Antibody Fv variants against ribosomal protein bL17

The target was the bacterial large ribosomal subunit protein bL17.

Target sequence: MKHQKNFKRLNMAGPLRMAVLRNQVISLIMNGSLTTTKARAKEARRFAERLVTLARGGNEMTLRRRAKALLPYKEEALVKLFKEIAPRYIERPGGYTRVLLLGRRMSDTAEMARIEWV

Starting Fv, numbered sequentially along each chain: VH: QVQLQQSGPRLVRPSQTLSLTCAISGDSVSSSNYIWSWIRQSPSRGLEWLGRTFYYGTWYNDYAVSVKSRITVNPDTSRNQFTLQLNSVTPEDTALYYCARSHRIGGKSAQGFDYWGQGTLVTVSS VL: QSALTQPASVSGSPGQSITISCTGTSSDVESMNYASWYQQHPDKAPKVLLYEVSKRPSGVSSRFSGSKSGNTASLTISGLQAEDQADYHCSSLASAGIRVFGGGTKLTVL

All structures and binding effects described here were predicted by computation, not measured.

1. Heavy Y56Q and heavy R104N were made in the starting Fv, the first template. Heavy Tyr56 had hydrogen-bonded to the backbone of target Ala55, Arg56 and Gly57 and packed against residues including Pro87 and Ile90. Heavy Arg104 had bonded to the target's Gly57 backbone and touched Ile90. Predicted binding deteriorated after these mutations. The variant could not be placed reliably, so lost backbone bonds were only a possible cause.

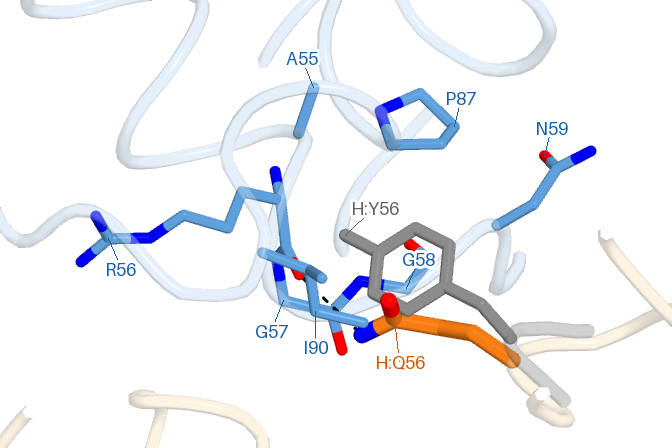
Heavy Y56Q near target Ala55 to Asn59, Pro87 and Ile90, with the old side chain gray, the new one orange and target residues blue. These views use one predicted model apiece and draw its polar contacts as dashes; the description keeps to bonds found in a majority of the models.

2. This design paired heavy S102I with light G97T. Heavy Ser102 had hydrogen-bonded to target Glu91, and light Gly97 had shared a backbone hydrogen bond with target Arg88. The computed consequence was better binding, and the design became the template. Heavy Ile102 packed against Glu91 and light Thr97 against Arg88. Added packing may have outweighed the lost bonds, though neither mutation could be credited alone.

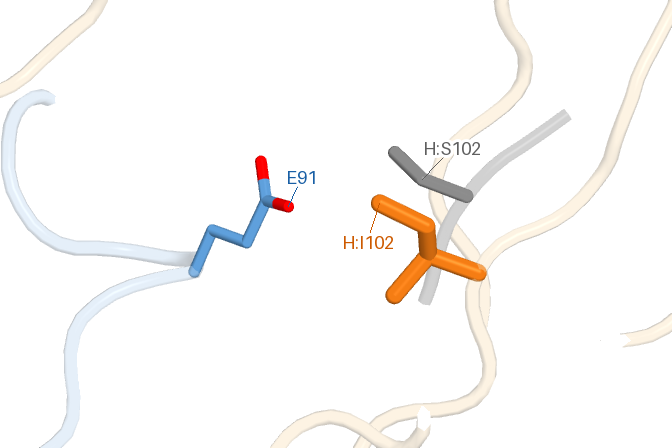
Heavy S102I beside target Glu91.

3. Heavy Y56V was combined with light E52W. Heavy Tyr56 had bonded to the target's Ala55 backbone and lain against Arg56, Gly58, Asn59, Pro87 and Ile90, while light Glu52 had grazed target Pro93. In silico, affinity fell far below the template's. Light Trp52 rested on Pro93, but heavy Val56 only brushed Gly58. Valine probably lacked both the reach and the hydroxyl to replace tyrosine.

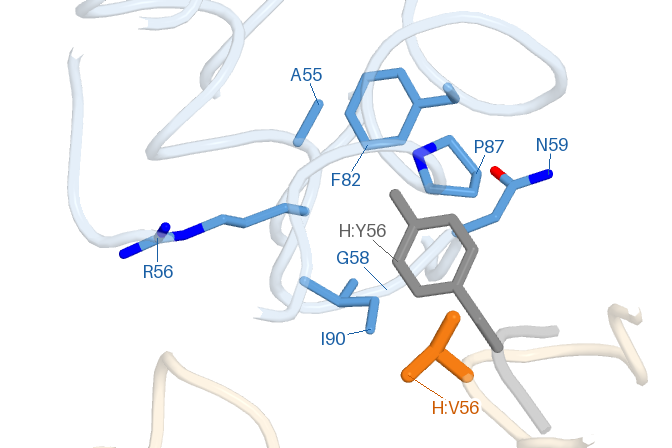
Heavy Y56V with target residues including Ala55, Arg56, Gly58, Pro87 and Ile90.

4. Heavy Y34N changed a CDR-H1 residue that had no lasting target contact. The variant was predicted to enhance affinity and became the template. Heavy Asn34 made no lasting contact either, but heavy Tyr56 and Lys108 gained hydrogen bonds with target Arg56, and light Tyr34 gained packing against target Gly94. The benefit was presumably indirect, perhaps through a shift in the loops.

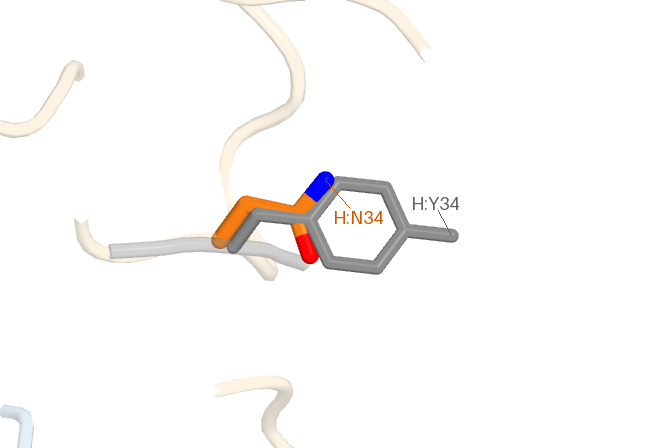
Heavy Y34N, with no target residue close enough to draw.

5. Heavy F54I came with light D28Q. Heavy Phe54, in CDR-H2, had rested on target Pro87 and Ile90, whereas light Asp28 had no persistent partner. Modelled binding deteriorated sharply. Heavy Ile54 kept only Ile90, and light Gln28 found no partner. Heavy Tyr56, heavy Ile102 and light Tyr34 lost interactions with target Arg56, Glu91 and Gly94, respectively. Removing the ring from Pro87 was a plausible cause, although the mutations were not separated.

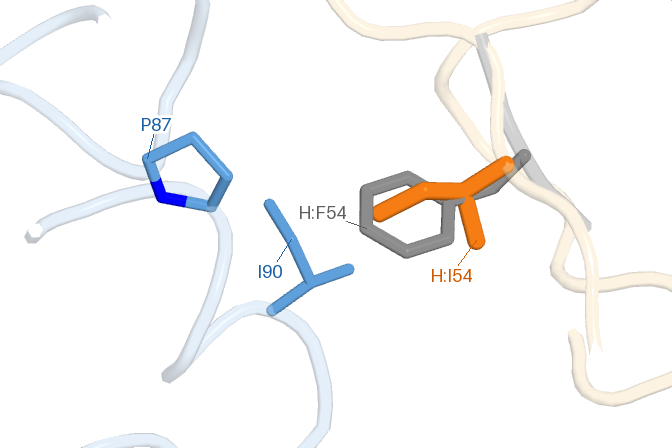
Heavy F54I beside target Pro87 and Ile90.

6. Heavy R104V and K108Q both altered CDR-H3. Heavy Arg104 had bonded to the backbone of target Arg56, despite their like charges, and packed against Ile90. Heavy Lys108 had made a backbone hydrogen bond to the same arginine. The predicted result was weaker binding. Heavy Val104 merely skimmed target Ile90, and heavy Gln108 skimmed Arg56 and Pro93. Any relief of charge repulsion apparently failed to repay the lost bonds and packing.

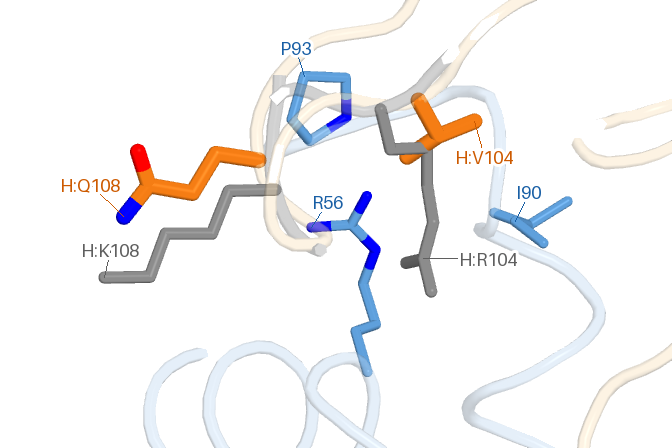
Heavy R104V and K108Q with target Arg56, Ile90 and Pro93.

7. Light A94L enlarged a CDR-L3 residue that had no stable target contact in the template. Computed affinity was on par with the template's, and the mutation was not kept. Light Leu94 also made no stable contact, so its extra bulk probably went unused.

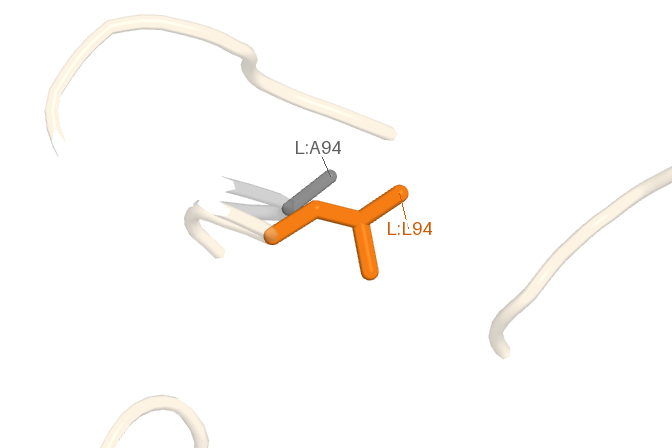
Light A94L, with no target residue within drawing range.

8. Heavy F54W enlarged the ring that lay against target Pro87 and Ile90. The variant was predicted to lower affinity greatly. Heavy Trp54 still touched both residues, and light Glu30 gained a salt bridge with target Arg92. However, light Tyr34 and Ala96 lost packing against target Gly94 and Arg88, respectively. The bulkier indole may have disturbed how the Fv sat on the target.

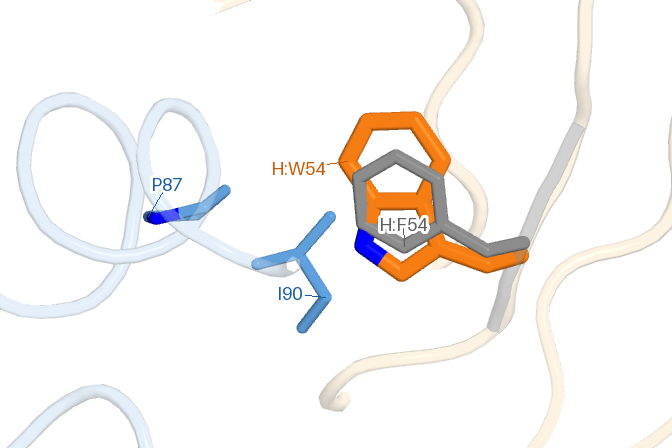
Heavy F54W beside target Pro87 and Ile90.

9. Heavy F54Y added a hydroxyl to the ring covering target Pro87 and Ile90. Predicted binding deteriorated steeply. Heavy Tyr54 kept both contacts and added a hydrogen bond to the Pro87 backbone, so the contacts did not explain the loss. One possibility was that accommodating the hydroxyl cost more than its bond returned.

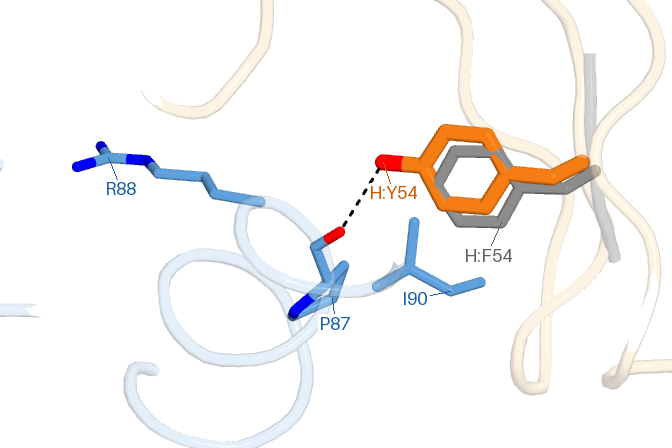
Heavy F54Y with target Pro87, Arg88 and Ile90.

10. Heavy G107Q was paired with light Y34D. Heavy Gly107 had grazed target Arg56 and Gly57. Light Tyr34 had lain along target Arg92 to Gly94 and bonded to the Gly94 and Gly95 backbone. Binding held in the prediction, and the template was unchanged. Heavy Gln107 made a backbone hydrogen bond to Arg56 and packed against Gly57, while light Asp34 kept only Pro93. Elsewhere, contacts formed with target Thr53 and Arg98, and others with Arg56 and Glu91 were lost. Gains and losses may have cancelled.

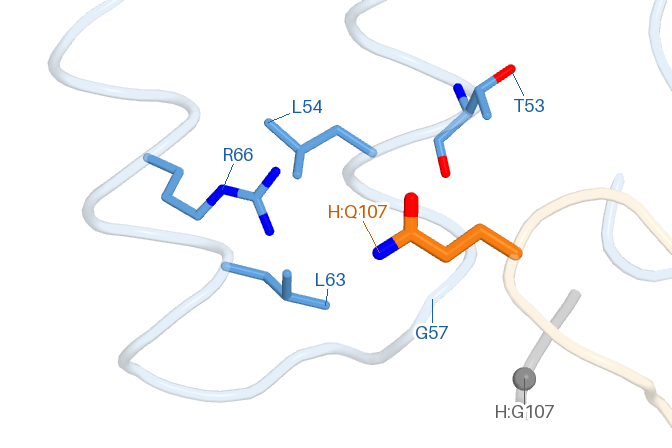
Heavy G107Q, with the old binder laid onto the new pose, near target Thr53, Leu54, Gly57, Leu63 and Arg66.

11. Light A96H replaced a CDR-L3 alanine that had touched target Arg88 and Tyr89. In silico, affinity stayed about level, and the template was retained. Light His96 had no settled contact, and packing was lost between heavy Ile102 and target Glu91 and between light Tyr34 and target Gly94. The contacts did not explain why this cost so little.

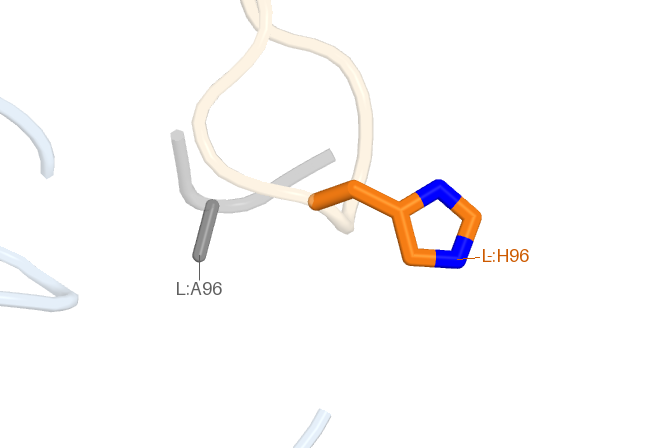
Light A96H, with the old binder laid onto the new pose and no target residue near enough to draw.

12. Heavy I35Q and I102V were made together. Heavy Ile35, in CDR-H1, had packed against target Ile90 and Glu91, and heavy Ile102 against Glu91. The variant was predicted to lower affinity. Heavy Val102 still reached Glu91, but heavy Gln35 touched only Ile90. Reduced nonpolar cover around Glu91 was a likely reason, to which either mutation could have contributed.

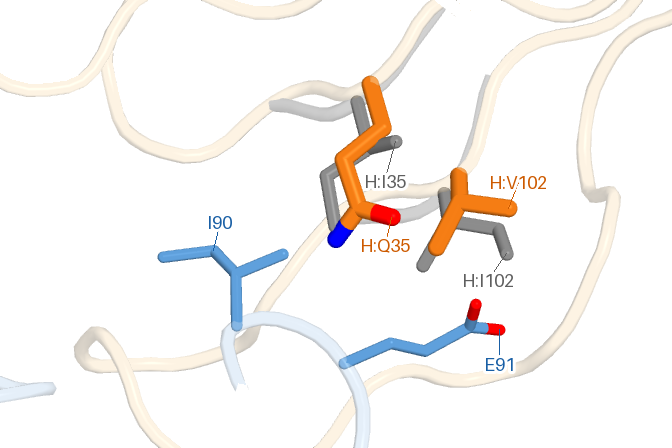
Heavy I35Q and I102V beside target Ile90 and Glu91.

13. Heavy I35H alone replaced the isoleucine lying against target Ile90 and Glu91. Computed binding deteriorated severely. No dependable bound arrangement emerged, but a rigid, polar ring may have fitted poorly in a space suited to an aliphatic side chain.

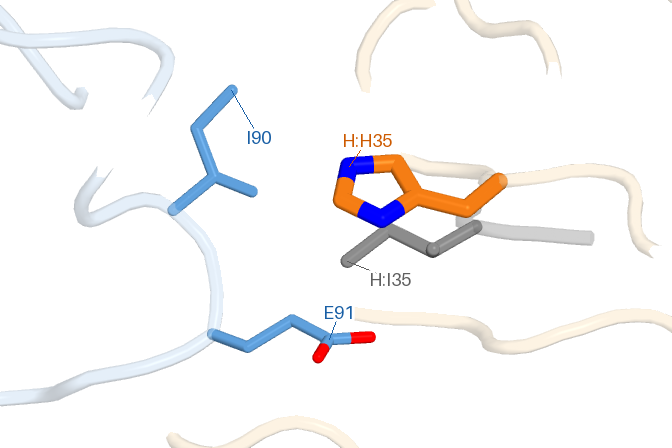
Heavy I35H beside target Ile90 and Glu91.

14. Heavy F54E was combined with light R99Y. Heavy Phe54 had covered target Pro87 and Ile90, and light Arg99 had formed a salt bridge with target Glu91. The modelled consequence was much weaker binding. The variant's placement was uncertain. Putting a charge on a nonpolar patch and removing a partner of Glu91 could each have done harm.

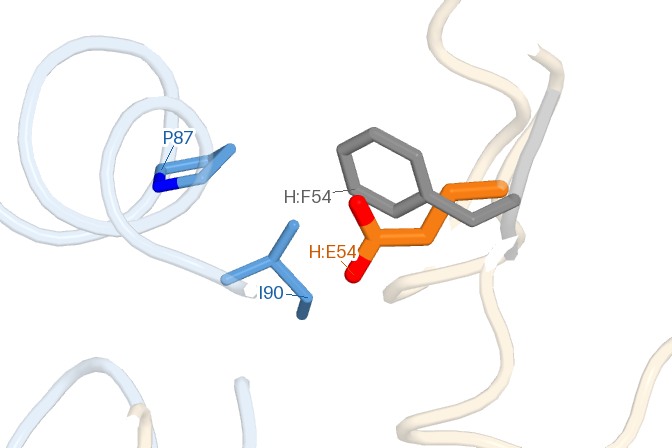
Heavy F54E, with the variant laid onto the earlier design's pose, beside target Pro87 and Ile90.

15. Heavy F54S put a small polar residue in place of the ring on target Pro87 and Ile90. In silico, affinity declined greatly relative to the template. Heavy Ser54 made only glancing contact with Ile90, probably leaving the nonpolar patch poorly covered.

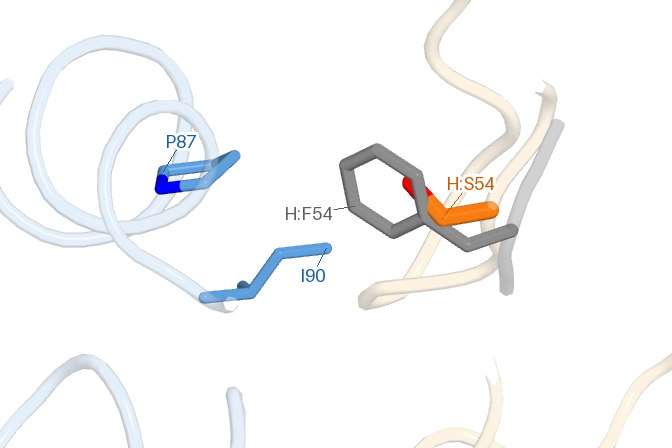
Heavy F54S beside target Pro87 and Ile90.

16. Light A96P changed the alanine that had rested on target Arg88 and Tyr89. The variant was predicted to enhance affinity and became the template. Light Pro96 kept both contacts and also reached target Arg92 and Val118. Heavy Tyr56 gained a bond to the target's Gly57 backbone, and light Glu30 a salt bridge with Arg92. Heavy Ala110 and light Tyr34 lost packing against target Glu91 and Gly94, respectively. Proline plausibly added compact nonpolar surface while stiffening CDR-L3.

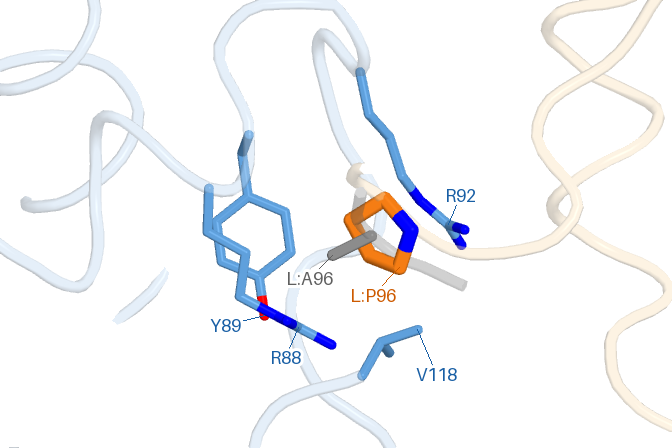
Light A96P with target Arg88, Tyr89, Arg92 and Val118.

Design 16 was the best overall, carrying heavy Y34N and S102I with light A96P and G97T. It was predicted to bind far better than the starting Fv, and its interface was modelled with confidence.

Final sequence: VH: QVQLQQSGPRLVRPSQTLSLTCAISGDSVSSSNNIWSWIRQSPSRGLEWLGRTFYYGTWYNDYAVSVKSRITVNPDTSRNQFTLQLNSVTPEDTALYYCARIHRIGGKSAQGFDYWGQGTLVTVSS VL: QSALTQPASVSGSPGQSITISCTGTSSDVESMNYASWYQQHPDKAPKVLLYEVSKRPSGVSSRFSGSKSGNTASLTISGLQAEDQADYHCSSLASPTIRVFGGGTKLTVL

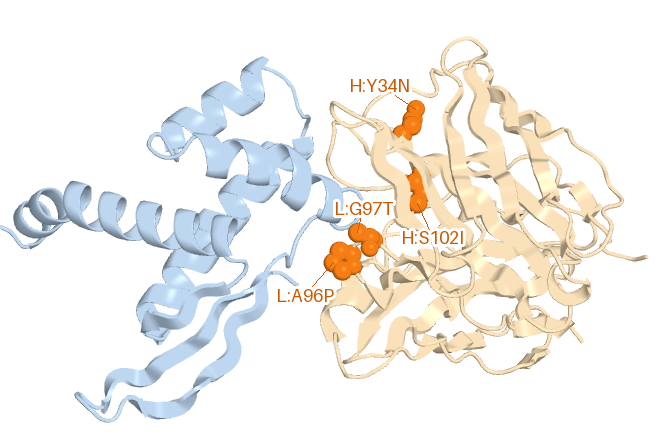
The final complex, with the target pale blue, the binder pale orange and side chains that differ from the start as orange spheres.

The predictions favored a binder that covered the target's Pro87 and Ile90 with closely fitting nonpolar side chains, namely phenylalanine at heavy 54 and isoleucine at heavy 35. Beside that patch, tyrosine at heavy 56 and arginine at heavy 104 had the reach to hydrogen-bond to the target backbone around Arg56. Target Glu91 was held by salt bridges from heavy Arg52 and light Arg99, with heavy Ile102 packed alongside, while target Arg92 paired with the acidic light Asp28 and Glu30. These charge pairs were not tested in isolation. Proline was favored at light 96, as were asparagine at heavy 34, outside the contact surface, and the combination of heavy Ile102 with light Thr97.

The predictions argued most consistently against replacing heavy Phe54, even with another aromatic residue. They also disfavored designs with polar residues at heavy 35 or shorter side chains at heavy 56 and 104, although those two positions were only changed alongside other mutations.